Designing a nanobody against the flagellar protein FlgN

This site on FlgN, from a Poribacteria bacterium, poses a problem of mixed chemistry. Its largely helical surface sets greasy leucines among glutamines, which offer hydrogen bonds, and among charged side chains of both signs. A binder has to cover nonpolar patches without stranding the polar groups beside them.

Target sequence: MEKDLNLLRNLIEVAHQQTGLMLQAVEAEETKTLLRLLKGREAILSRIAKLMREIDEIPADILNRLRVIAKLNQTLLRGIGLKRREIAEIMAKNDIAGKMASKYKGEKGETFPMFIDISVG

Starting nanobody: QVKLQESGGGLVQPGGSLRLSCASSVPLDSNISMGWYRQAPGKQRELVAGIAGPDITFYADSVKGRFTISRDDAKNTVFLQMNSLTTEDTAVYYCNAIKLYRAGYSSYWGQGTQVTVSS

Folding the sequences together gives this model.
């Protein structure tokens, strides 16, 4: 139905805008803020996935928009990885290995969910 | 290129209010995410609030409930309403824009506006 497609387009636009805010959080090294935005975007992506399963033929404009979000998500993941590596290098220089290994290892969202896979064909 | 101009900073007593403005040289469309950052002397710059769409916002824990970010797309301007200010809010406040492209982004910064909370 056209109503479902309009909702889908709106939700995709929300996810796109959330990705922009997440990039600001990565630039600012605000890990707690980034994790909150991630949780919020995951909820939106779940609604998108549910709607897409109920639609027989998804228009190309919607698929192209999802591909943009997926590419920006890869950029986001690279930014997160780079900042964690820089932190590890600084801390190794200060020889606080036991404490920093514990802190570095596990208590921040080490797994960034890749919720949408829009690879076709 | 995006140019950003902050205004509205100044000296205010604890408990007071200020409203910061950030004017953008380009339209604020769905590809633009705006943020307010602050930097106190001797500290790293921290993200205070952000806005991507009219209802898509976030706030740092330290300002939640006291600060409100908003945007006026017709004026290409983002605002930060700061209430119940304390001396801990003293900083230079910077406006930032993240412009999204197909596979990447660019980041643009204003020059900053000083906010001083002092008796």

Every structure and outcome here is computed, and none comes from a binding experiment. Residues are numbered sequentially along each chain, not by an antibody scheme. Mutations are always in the binder, and each mutant is built on and compared with the best design so far.

Mutant 1. Is any binding benefit expected from L100I+A103S? Prediction: yes, a benefit. In CDR3, L100 packs against the target's H16, G20 and L72, and isoleucine exchanges G20 for L23. A103 touches the target's K71 and makes a backbone hydrogen bond to T75, while S103 has no steady partner. Elsewhere, the binder's N31 gains a hydrogen bond to the target's H16. Isoleucine may fit the leucine patch better, but neither mutation can be credited alone. Both are carried forward.

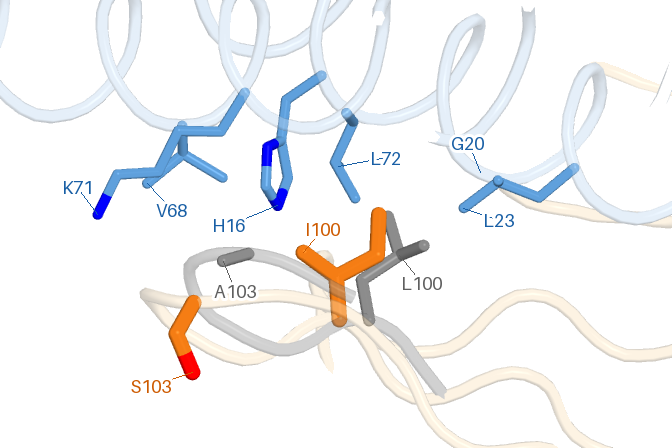
L100I+A103S near the target's H16, L23, K71 and L72, with old side chains gray, new ones orange and target residues blue. Throughout, dashed lines are the polar contacts of just the one model drawn; the text follows the consensus of the predictions, so the two can differ.

Mutant 2. After S30K+Y105F, does predicted binding go down? Prediction: yes, sharply. S30, in CDR1, hydrogen-bonds to the target's E13; lysine loses that bond and brings a positive charge near the target's R65. In CDR3, F105 still rests on the target's L23 and T75 but lacks the hydroxyl with which tyrosine bonds to E27. Either change could be responsible, and neither is kept.

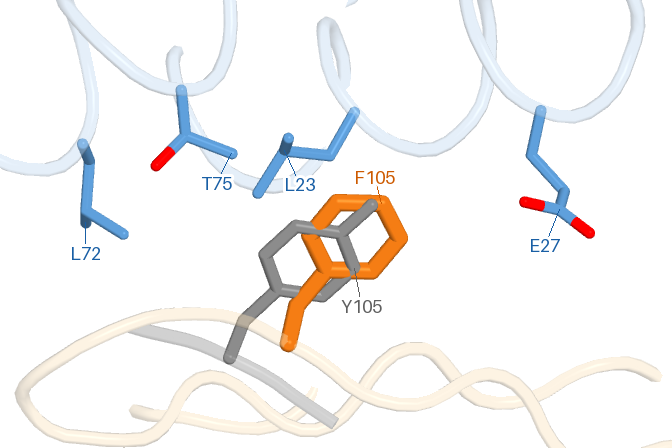
Y105F beside the target's L23, E27 and T75.

Mutant 3. Does I98W make the nanobody a weaker binder in the model? Prediction: yes, much weaker. I98, in CDR3, lies against the target's L23 and Q24. With tryptophan, no reliable bound arrangement emerges, so there are no new contacts to read. The large ring probably does not fit, and isoleucine stays.

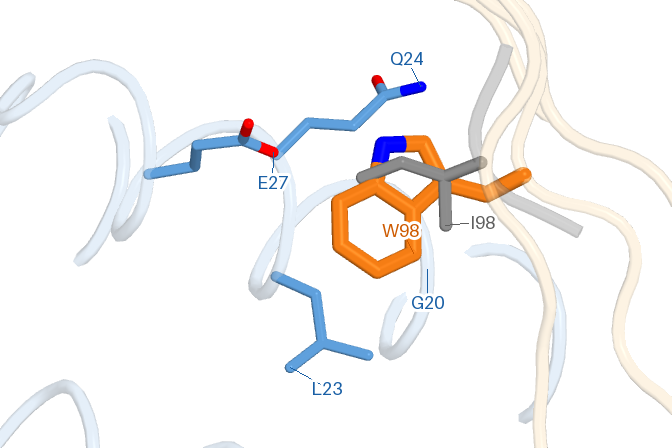
I98W beside the target's G20, L23 and Q24.

Mutant 4. Does I100A bring any predicted benefit? Prediction: none, it is a liability. Isoleucine reaches the target's H16, L23 and L72, whereas alanine only grazes the two leucines. A methyl group seems too small to cover this patch, and contacts gained elsewhere do not compensate. The mutation is dropped.

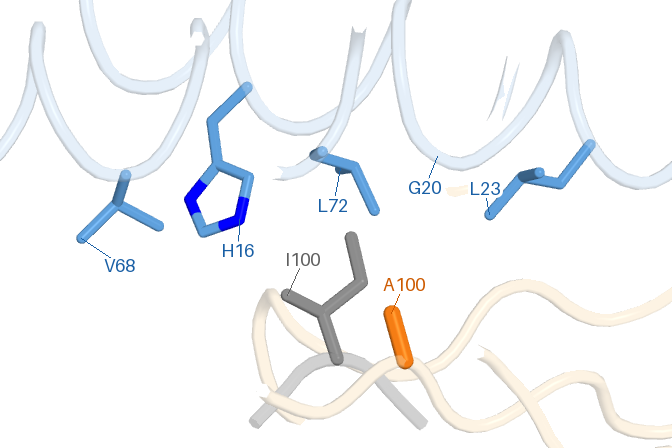
I100A facing the target's H16, L23 and L72.

Mutant 5. With I100R, does modelled binding fall? Prediction: yes, a long way. The model can no longer place the binder with confidence. A long, charged side chain is presumably unwelcome where isoleucine meets the target's L23 and L72, so I100 remains.

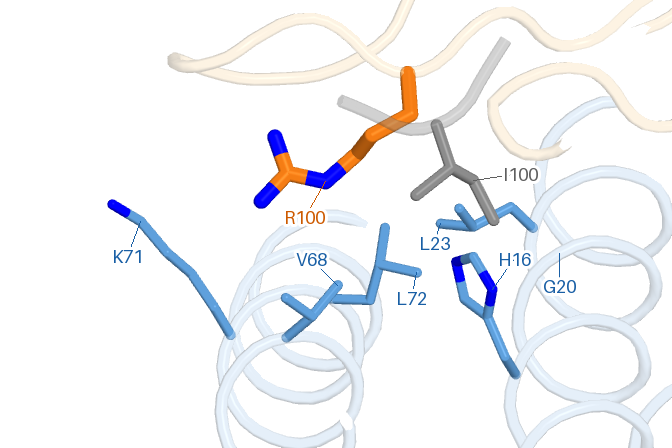
I100R near the target's L23, K71 and L72.

Mutant 6. Is F58N expected to weaken binding? Prediction: no, it strengthens it. In CDR2, phenylalanine leans on the target's L21 and T33; asparagine instead hydrogen-bonds to the target's R36, as does the backbone of the binder's Y59. At the target's Q24, bonds from the binder's S33 and N96 give way to one from the M34 backbone. A polar partner for the arginine appears to be worth more here than aromatic packing. F58N is carried forward.

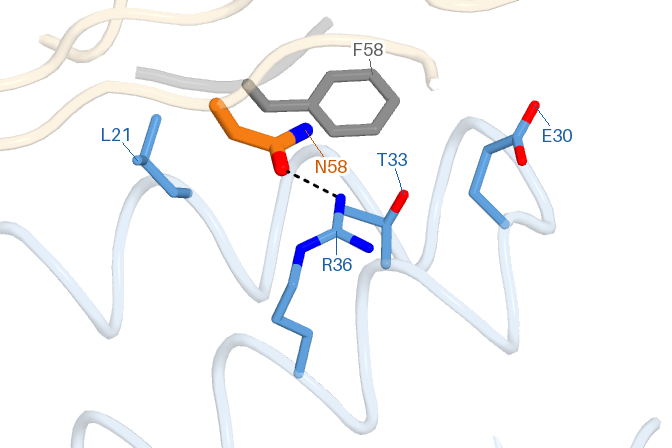
F58N among the target's L21, T33 and R36.

Mutant 7. Is there a predicted gain from S33T+R102D? Prediction: yes, binding improves. S33, in CDR1, sits on the target's G20, and threonine, with its extra methyl, also reaches L21. In CDR3, R102 has no stable contact, and aspartate just brushes the target's V68 and K71. The binder's S30 gains a hydrogen bond to the target's R65, while its Y59 loses the one to R36. Closer packing or a more suitable charge near the lysine could explain the gain. Both mutations join the best design so far.

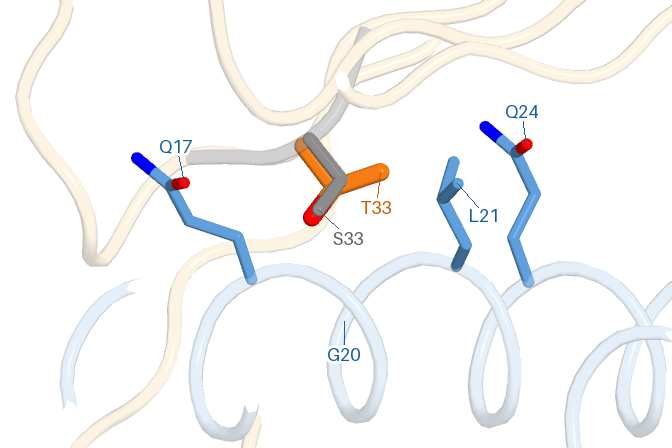
S33T beside the target's G20, L21 and Q24.

Mutant 8. After S30Q, is computed binding lower? Prediction: no, it stays about level. Serine's hydrogen bonds to the target's E13 and R65 give way to a backbone bond to H16, while the binder's N31 switches from H16 to R65. This polar edge seems able to trade partners at little cost. S30 is retained.

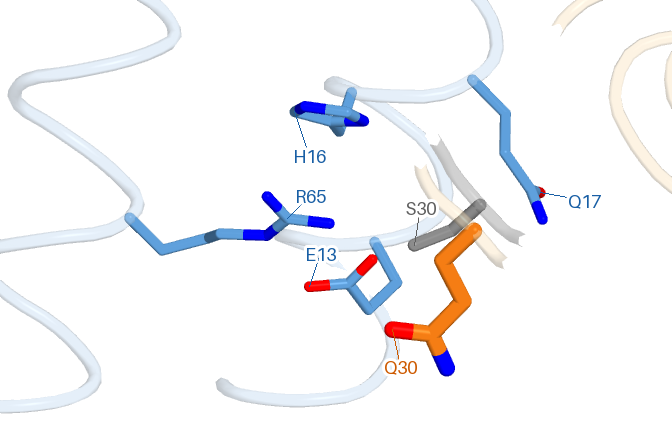
S30Q near the target's E13, H16 and R65.

Mutant 9. Does D29N make for a weaker binder in the model? Prediction: no, binding is essentially unchanged. Neither residue has a lasting contact with the target from this CDR1 position, which probably explains why removing the charge matters little. D29 stays.

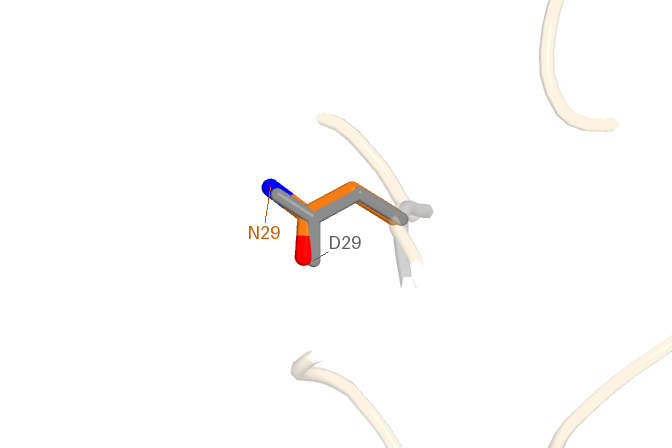
D29N, with no target residue close enough to be drawn.

Mutant 10. Is any benefit expected from G53W? Prediction: none, it is a setback. In CDR2, glycine scarcely meets the target's Q17; tryptophan packs against E13 and bonds to Q17 through its backbone. The binder's A52 loses its own backbone bond to Q17, and its S30 lets go of E13 and R65. Since S30Q gives up those serine bonds harmlessly, the cause may be a wider disturbance of the loops. Glycine is kept.

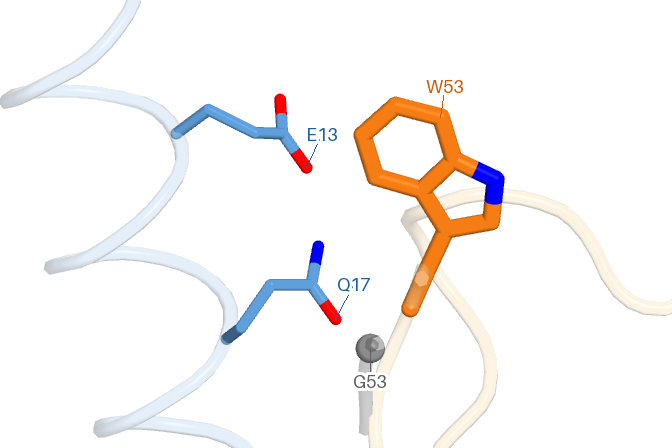
G53W beside the target's E13 and Q17.

Mutant 11. With I51E+I56F, does predicted binding drop? Prediction: no, it holds roughly steady. Both lie in CDR2. Position 51 only skims the target's L21, and glutamate adds a faint touch on Q24. Phenylalanine at 56 keeps isoleucine's contacts with the target's Q17 and Q18 but swaps L21 for V14, one nonpolar partner for another. Opposing effects could be cancelling, and the pair is not adopted.

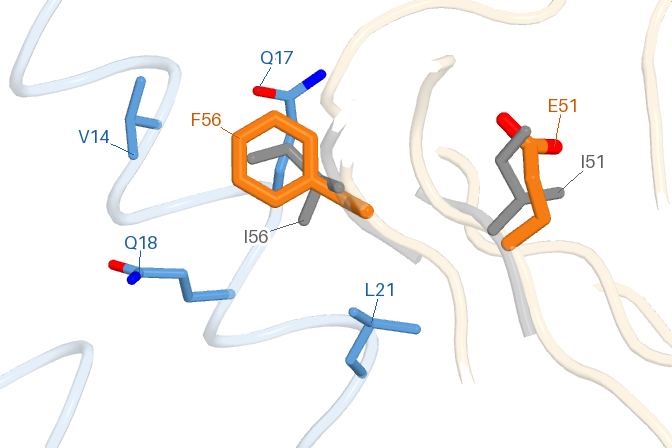
I51E+I56F near the target's V14, Q17, Q18 and L21.

Mutant 12. Is G35T+I98N expected to weaken binding? Prediction: yes, greatly. Beforehand, G35 in CDR1 lies just within reach of the target's Q24, and I98 covers L23 and Q24. The mutant yields no dependable complex. Threonine may crowd the glutamine, or asparagine may be too polar for the leucine. Both are discarded.

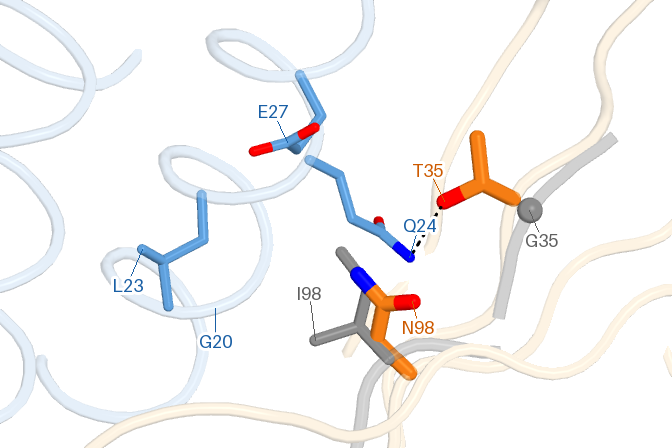
G35T+I98N near the target's L23 and Q24.

Mutant 13. Does M34L offer any modelled benefit? Prediction: no real benefit or harm. This CDR1 residue bonds to the target's Q24 through its backbone, which leucine does too, so the side chain seems secondary. M34 remains.

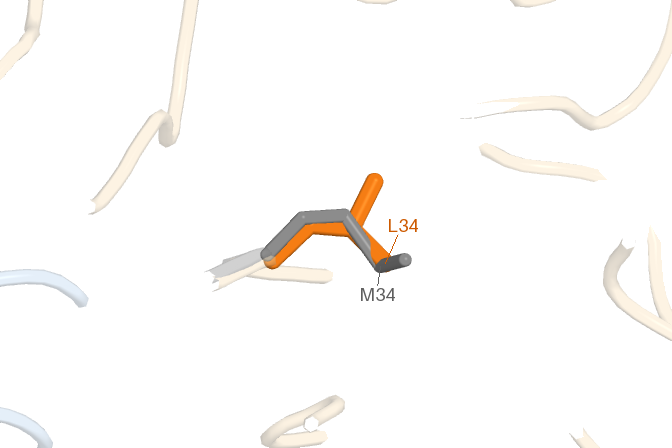
M34L, with no target residue near enough to be shown.

Mutant 14. After G50A+G104I, does computed binding decline? Prediction: yes, steeply. G50, in CDR2, is in marginal contact with the target's L21 and Q24, and alanine presses on Q24. Position 104, in CDR3, hardly touches the target's L72 before or after. The binder's M34 and A52 lose their backbone bonds to the target's Q24 and Q17, though other bonds to Q24 form. One or both glycines may provide needed room or flexibility, and both are retained.

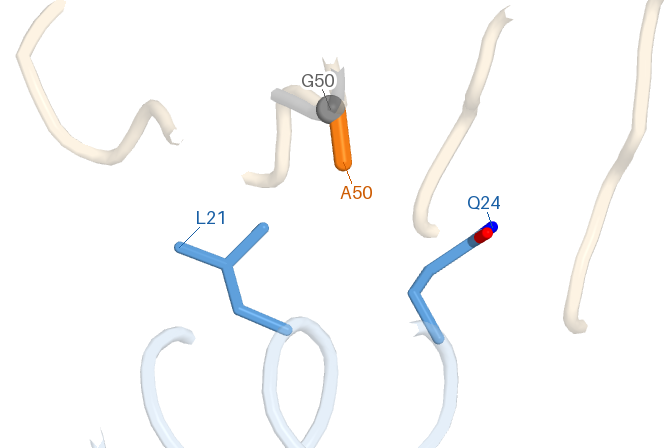
G50A beside the target's L21 and Q24.

Mutant 15. Does I100V give a weaker binder in the model? Prediction: no, about the same. Valine still packs against the target's L72, though no longer against H16 or L23. Set beside alanine and arginine, this suggests that a branched nonpolar side chain reaching L72 is enough. I100 stays.

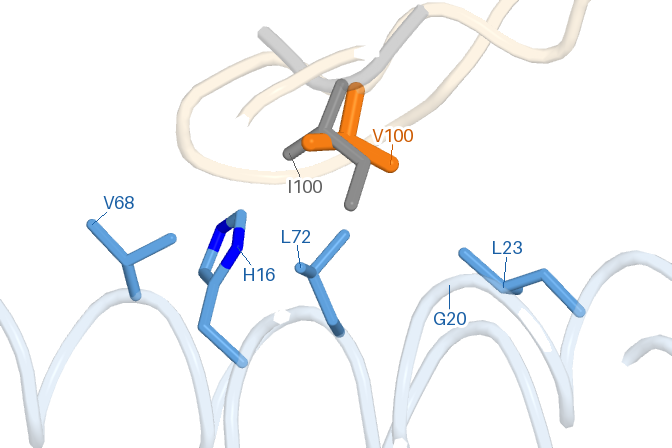
I100V facing the target's H16, L23 and L72.

Mutant 16. Is any gain predicted for Y59Q? Prediction: neither gain nor loss. This CDR2 tyrosine only brushes the target's R36, and glutamine has no steady contact. The binder's K64 is no longer near that like-charged arginine, to no evident advantage. Y59 is kept.

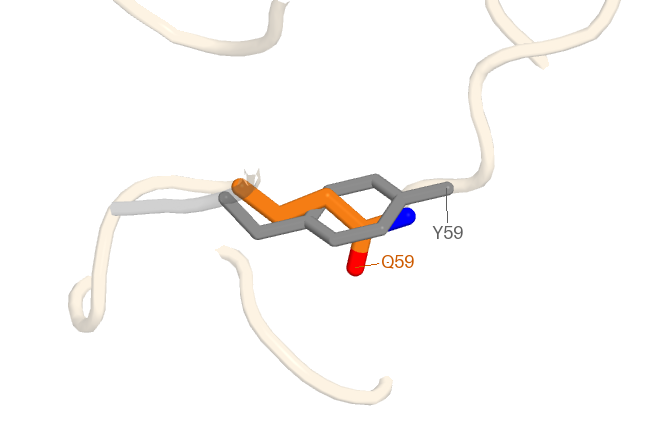
Y59Q, with no target residue within drawing range.

Mutant 17. With T57P+Y105L, does expected binding go down? Prediction: yes, severely. T57, in CDR2, has only a glancing contact with the target's L21, while Y105 lies across L23, E27 and T75 and hydrogen-bonds to E27. The mutant has no convincing bound structure. Proline may distort CDR2, and leucine lacks both ring and hydroxyl, so the blame cannot be assigned. Neither is carried forward.

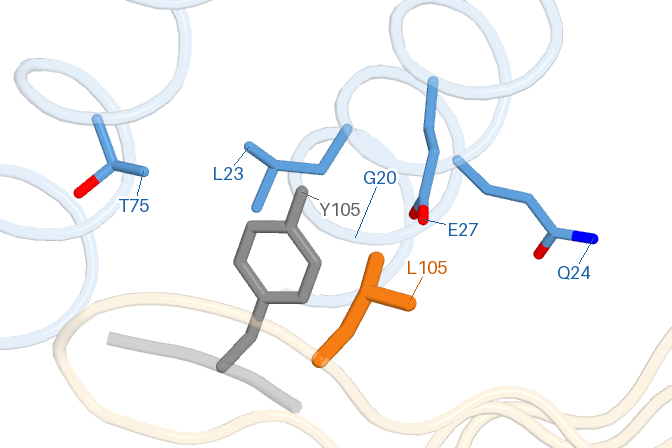
Y105L near the target's L23, E27 and T75.

The best design overall is mutant 7, which carries S33T+F58N+L100I+R102D+A103S. It is predicted to bind far better than the starting nanobody, and its interface is modelled with confidence.

Final sequence: QVKLQESGGGLVQPGGSLRLSCASSVPLDSNITMGWYRQAPGKQRELVAGIAGPDITNYADSVKGRFTISRDDAKNTVFLQMNSLTTEDTAVYYCNAIKIYDSGYSSYWGQGTQVTVSS

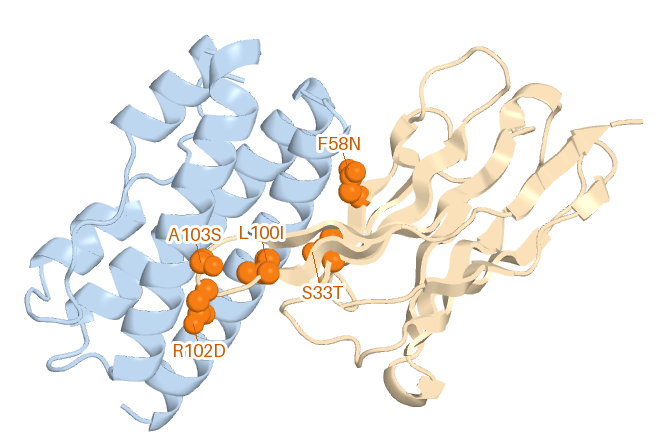
The whole final complex, with the target pale blue, the binder pale orange and side chains that differ from the start as orange spheres.

What does this target want from a binder? The predictions favor medium-sized, branched nonpolar side chains over the target's L23 and L72: isoleucine at binder position 98, and isoleucine or valine at 100. The target's L21 is covered by the binder's T33, A52 and I56. Around that core, the predictions favor hydrogen-bonding partners, most clearly the binder's N58 for the target's R36. Tyrosine at 105, bonding to the target's E27, looks worth keeping, although both of its replacements come paired with another mutation. Binder positions 29, 34 and 59 tolerate the changes tried, and 30 accepts glutamine.

The predictions argue against tryptophan at binder positions 53 or 98, and against alanine or arginine at 100. Lysine at 30, proline at 57, asparagine at 98 and side chains added to the glycines at 35, 50 or 104 also call for caution, though each appears only in a double mutant.